Antibody variants against a DUF3006 domain protein

The starting design was an antibody Fv, with a heavy chain (HC) and a light chain (LC), modelled against the strands and loops of a DUF3006 domain-containing protein from the Bacteroidota/Chlorobiota group. None of these antibodies was made or assayed; all structures and binding effects are predictions.

Starting design: VH: EVQLVQSGAEVKKPGSSVKVSCKASGYTFKYDVVSWVRQAPGQGLEWMGEIITIFGSAYYAQKFQGRVTITADESTSTAYMELSSLRSEDTAVYYCARFRPRLHAFMYWGQGTLVTVSS VL: NFMLTQPHSVSESPGKTVTISCTRSSGSIIPSYVQWYQQRPGSAPTTVIYRDSNRPSGVPDRFSGSIDSSSNSASLTISGLKTEDEADYYCQSYDFSAEEWVFGGGTKLTVL

Target: MRLTDMEIGETYVATRSFHDDNGTLVLVGDHFTLEKIAPSGGTFAMAFEEETLYLDEERQSEIVEHVDRFLRLA

Numbering is sequential along each chain, and residues without an HC or LC label belong to the target. In CDR-H2, HC Ile52, HC Ile54 and HC Phe55 covered a largely nonpolar patch around Val13, Thr15, Val28 and Ala74. In CDR-H3, HC Arg102 formed a salt bridge with Asp30. HC His104 and the aromatic residues of CDR-L3 gathered around Leu25 and Leu27. Each variant was compared with the baseline, meaning the best design up to that point.

1. HC Tyr31, which lay against Thr11, Val13 and His31, was mutated to Asn. The mutation was predicted to be harmless, but offered no gain and was not kept. Asn only grazed Val13, His31 and Ala74, suggesting that the ring's packing was dispensable.

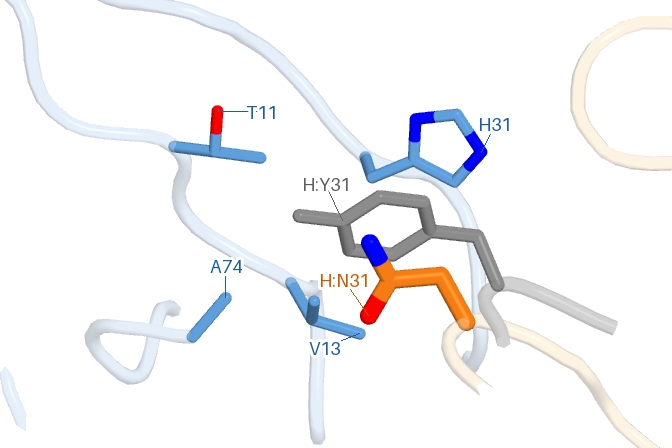
HC Tyr31 to Asn, with the old side chain gray, the new one orange, and target Thr11, Val13, His31 and Ala74 blue. These views use one predicted model apiece and draw its polar contacts as dashes; the text follows the consensus of the predictions, so the two can differ.

2. This variant paired HC Ile52 to Leu with LC Pro31 to Ser. The isoleucine had touched Val28 and Gly29, while the proline brushed His19 and Leu25. Predicted affinity rose sharply, and this became the baseline. HC Leu52 packed against Val13, Thr15 and Val28, the LC Ser31 backbone hydrogen-bonded to His19, and HC His104 gained a hydrogen bond to Asp30. Leucine's different branching and the backbone freed by removing proline may both have helped, but their effects were not separated.

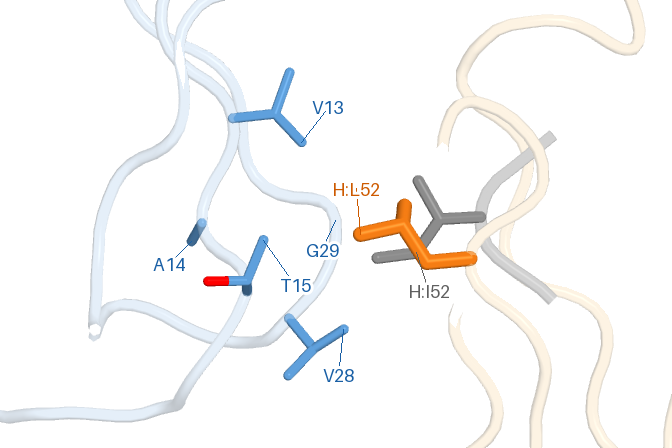
HC Ile52 to Leu, beside target Val13, Thr15, Val28 and Gly29.

3. HC Leu52 to Tyr replaced the side chain resting on Val13, Thr15 and Val28. It was predicted to diminish binding greatly and was dropped. The antibody could not be placed reliably, perhaps because the ring was too bulky for this patch.

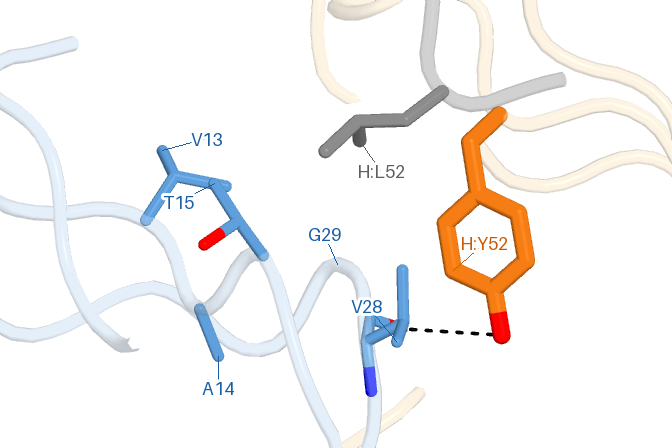
HC Leu52 to Tyr, near target Val13, Thr15 and Val28.

4. HC Arg102, which now touched Glu50 and hydrogen-bonded to Asp30 through its backbone, was mutated to Lys. Predicted affinity held about level, and Arg stayed. Lys kept the backbone bond and lost the Glu50 contact, so arginine's guanidinium group apparently added little.

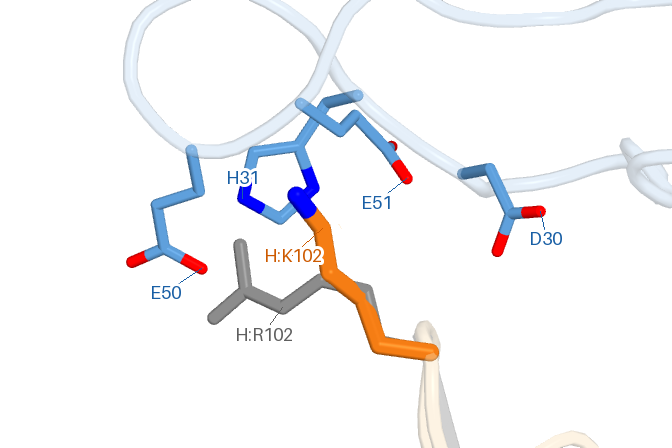
HC Arg102 to Lys, with target Asp30, His31 and Glu50.

5. Four HC mutations came together: Leu52 to Phe, Phe55 to Tyr, Tyr59 to Phe and Pro101 to Val. The first two positions had covered Val13, Thr15, Val28 and Arg72; HC Tyr59 had touched Val28 and hydrogen-bonded to the Thr15 backbone; the proline had met Gly29 and His31. The set was predicted to be very harmful and was discarded. No dependable pose emerged. Crowding at HC position 52 would fit variant 3, though any of the four could have contributed.

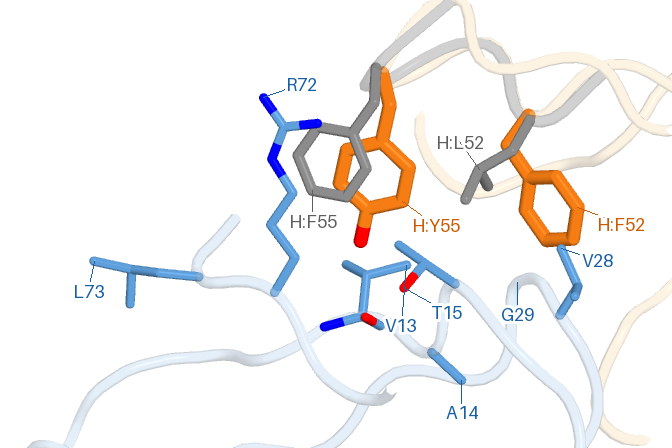
HC Phe55 to Tyr and HC Leu52 to Phe, laid onto the earlier pose near target Val13, Thr15, Val28 and Arg72.

6. HC His104 to Leu changed a residue that contacted Leu25 and Leu27 and hydrogen-bonded to Asp30. Predicted affinity fell, so His remained. Leu retained only the Leu27 contact. Histidine probably suited this boundary between nonpolar and acidic surface because its ring can both pack and hydrogen-bond.

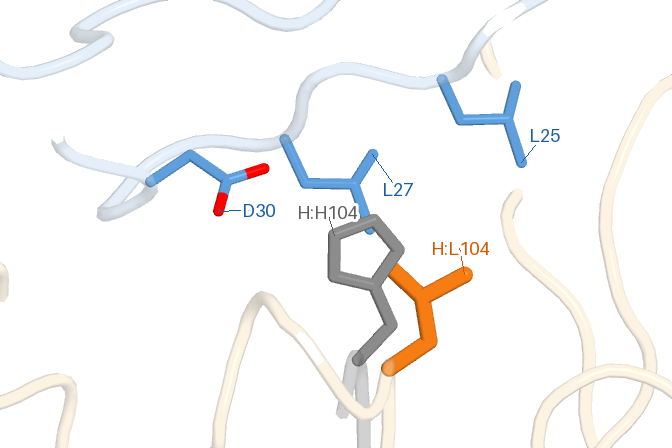
HC His104 to Leu, beside target Leu25, Leu27 and Asp30.

7. This variant combined HC Arg102 to Asn, HC His104 to Trp, LC Ser31 to His and LC Glu99 to Thr. The HC pair had contacted Leu25, Leu27, Asp30 and Glu50, the serine had bonded to His19, and the glutamate had formed a salt bridge with Arg16. Predicted affinity fell steeply, and the baseline stood. With no trustworthy model of the complex, the loss could not be traced to a particular contact.

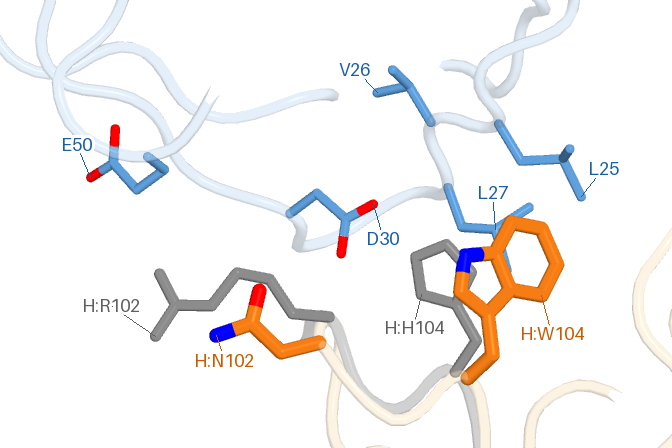
HC His104 to Trp and HC Arg102 to Asn, laid onto the earlier pose near target Leu25, Leu27, Asp30 and Glu50.

8. HC Phe55 to Tyr was paired with LC Ser28 to Asp. The phenylalanine had lain across Val13, Thr15 and Arg72, whereas the serine had no lasting target contact. The pair was predicted to diminish binding severely and was set aside. The pose became uncertain. A hydroxyl may have been hard to accommodate at HC position 55, but an effect of the new LC charge could not be excluded.

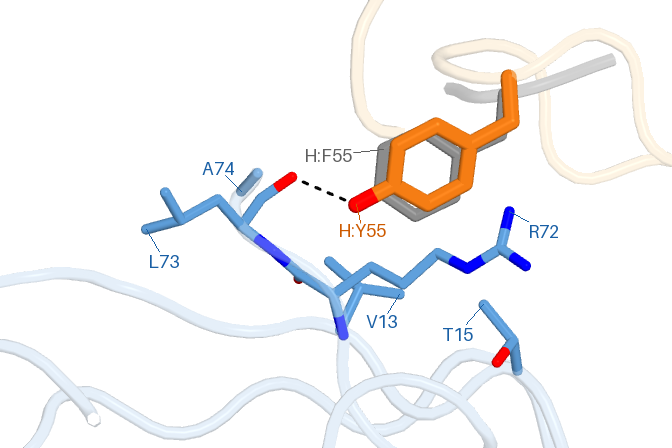
HC Phe55 to Tyr, with target Val13, Thr15 and Arg72.

9. HC Ile54 to Tyr and HC Phe55 to Leu altered neighbors that together covered Val13, Thr15, Arg72 and Ala74. Predicted affinity fell a long way, and neither was kept. HC Tyr54 held only Val13, HC Leu55 merely skimmed Val13 and Thr15, and the LC Glu99 salt bridge disappeared. Poorer coverage of the patch was a likely cause.

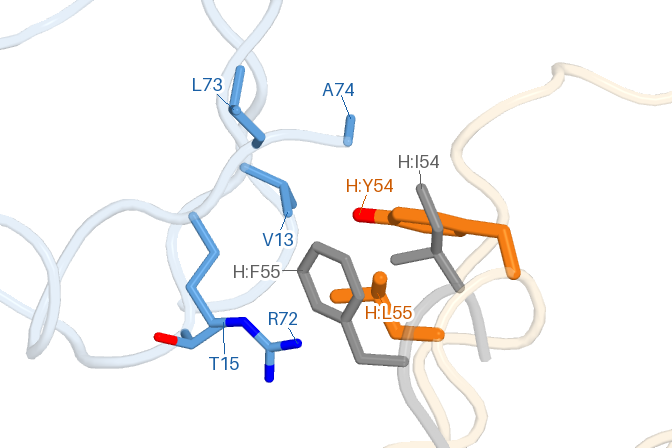
HC Phe55 to Leu and HC Ile54 to Tyr, near target Val13, Thr15, Arg72 and Ala74.

10. LC Phe96, which touched Ser17, Phe18, His19, Leu25 and Leu27, was mutated to Leu. This was predicted to boost binding and entered the baseline. Leu kept all those partners except Leu27. CDR-H3 also shifted, gaining packing against Asp30 while losing hydrogen bonds to it, including that of HC His104. The smaller side chain may have let the antibody settle better, though the contacts gave no clear explanation.

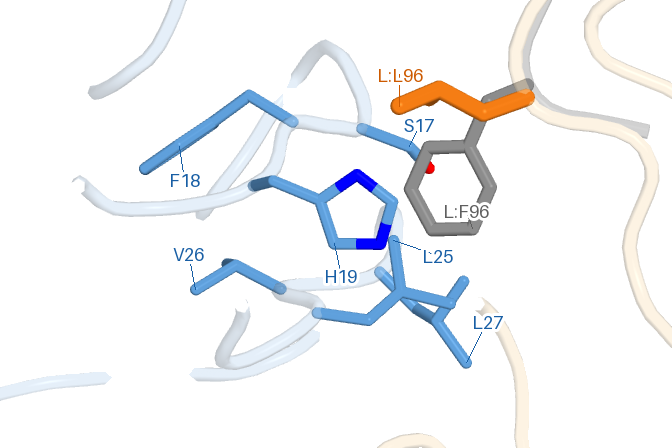
LC Phe96 to Leu, among target Ser17, Phe18, His19, Leu25 and Leu27.

11. LC Ser32 to Met lengthened a side chain that only brushed Leu25. The mutation was predicted to be very harmful, and Ser stayed. Met packed against His19 and Leu25, but HC Leu52 lost Gly29 and the CDR-H3 contacts with Asp30 rearranged. The added bulk may have bought local contact at the expense of the overall fit.

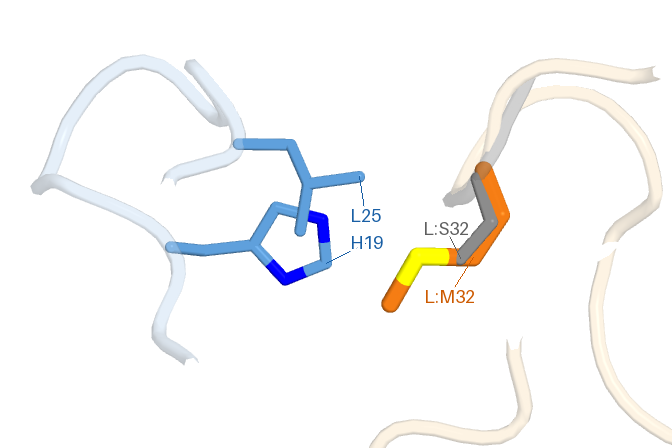
LC Ser32 to Met, beside target His19 and Leu25.

12. The mutations here were HC Phe99 to Ala, HC Arg102 to Gly, LC Ser32 to Leu and LC Ala98 to Ser. The phenylalanine had touched Leu27, and the arginine Asp30, His31 and Glu50; the serine had grazed Leu25, and the alanine had no stable partner. Predicted affinity fell sharply, leaving the baseline unchanged. HC Ala99 lost Leu27, HC Gly102 made only a backbone bond to Asp30, and LC Ser98 stayed clear of the target. LC Leu32 met His19 and Leu25 as Met had, so bulk there may again have contributed.

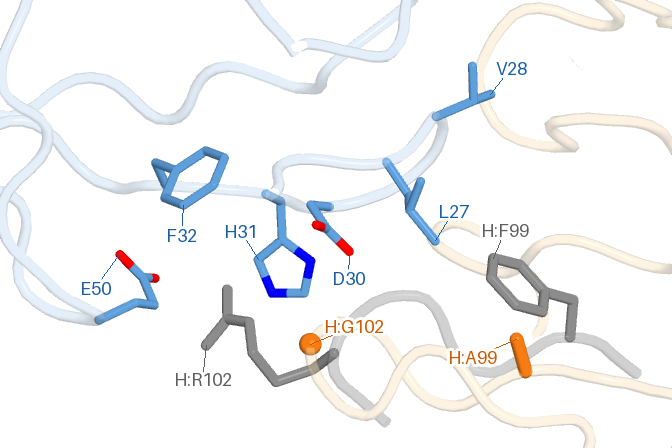
HC Arg102 to Gly and HC Phe99 to Ala, with target Leu27, Asp30, His31 and Glu50.

13. Four HC mutations were combined: Ser57 to Ile, Phe99 to Leu, Pro101 to Gly and Arg102 to Asn. The serine had lacked a steady partner, while the phenylalanine had touched Leu27, the proline Gly29 and Asp30, and the arginine Asp30, His31 and Glu50. The set was predicted to be helpful and became the baseline. HC Ile57 reached Thr15, while HC Leu99 and HC Gly101 made only glancing contact. HC Asn102 hydrogen-bonded to both the backbone and side chain of His31, and through its own backbone to Asp30. These bonds and the added packing may have outweighed the lost salt bridges to Asp30 and Arg16, but no single mutation could be credited.

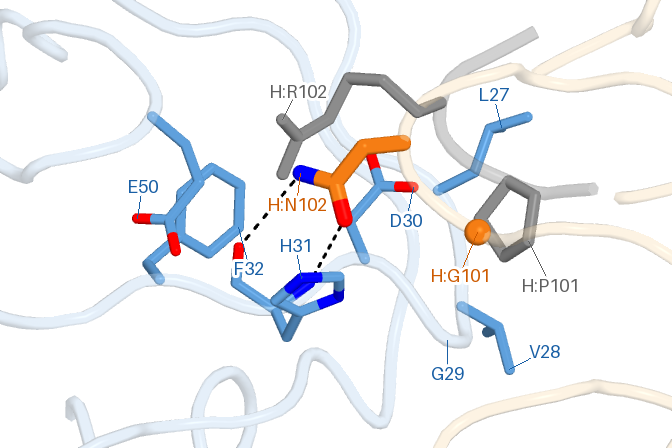
HC Arg102 to Asn and HC Pro101 to Gly, near target Gly29, Asp30 and His31.

14. This variant carried HC Phe55 to Leu, HC Asn102 to Tyr, HC His104 to Phe and LC Ser32 to Arg. The phenylalanine had covered Val13, Thr15 and Arg72, the CDR-H3 pair had engaged Leu27, Asp30 and His31, and the serine had skimmed Leu25. The combination was predicted to diminish binding greatly and was dropped. Both CDR-H3 positions lost their bonds to Asp30, HC positions 52, 55 and 57 lost Thr15, and LC Arg32 found no lasting partner. The damage was probably spread over polar and nonpolar contacts.

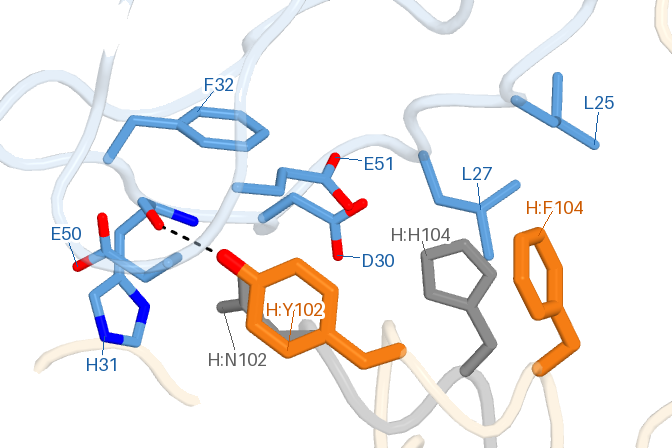
HC Asn102 to Tyr and HC His104 to Phe, with target Leu25, Leu27, Asp30, His31 and Glu50.

15. HC Phe55 to Ser removed the ring lying on Val13, Thr15 and Arg72. Predicted affinity fell, and Phe was retained. Ser scarcely reached Arg72, and HC Ile54 lost Ala74. The ring therefore seemed both to cover the patch and to help position its neighbor.

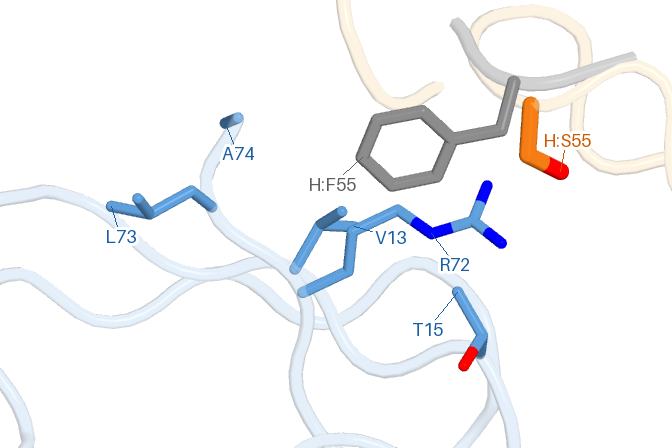
HC Phe55 to Ser, beside target Val13, Thr15, Arg72 and Ala74.

The best design overall was variant 13, with predicted affinity far above that of the start and a confidently modelled interface. It carried Leu52, Ile57, Leu99, Gly101 and Asn102 in the HC, and Ser31 and Leu96 in the LC.

Final design: VH: EVQLVQSGAEVKKPGSSVKVSCKASGYTFKYDVVSWVRQAPGQGLEWMGEILTIFGIAYYAQKFQGRVTITADESTSTAYMELSSLRSEDTAVYYCARLRGNLHAFMYWGQGTLVTVSS VL: NFMLTQPHSVSESPGKTVTISCTRSSGSIISSYVQWYQQRPGSAPTTVIYRDSNRPSGVPDRFSGSIDSSSNSASLTISGLKTEDEADYYCQSYDLSAEEWVFGGGTKLTVL

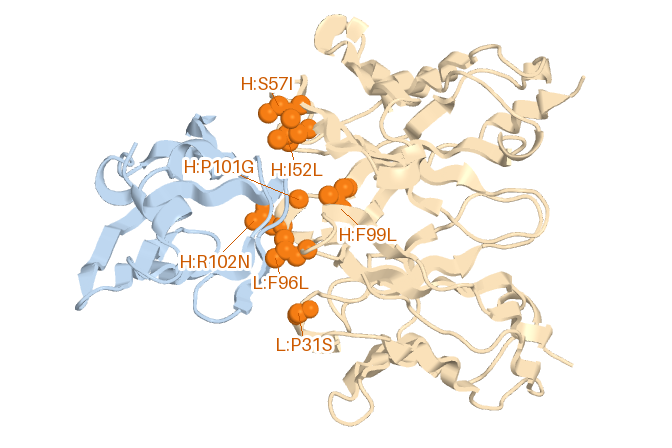
The final complex, with the target pale blue, the antibody pale orange, and side chains that differ from the start as orange spheres.

The predictions favored closely fitted nonpolar side chains over Val13, Thr15 and Val28, notably Leu at HC position 52 and Phe at HC position 55, accompanied by HC Ile57 and HC Tyr59. Near Asp30 and His31 they favored polar partners. His outperformed Leu at HC position 104, while HC position 102 accepted Arg, Lys or, alongside other mutations, Asn, so a positive charge appeared optional. Along His19, Leu25 and Leu27, the preferred LC surface combined Leu96 and small serines at positions 31 and 32 with the unvaried LC Tyr94 and LC Trp101.

The predictions argued against an aromatic ring at HC position 52, a larger side chain at LC position 32, and the replacements tried for HC Phe55 and HC His104, although most of those last came with other mutations. Against this target, fit appeared to matter more than added bulk.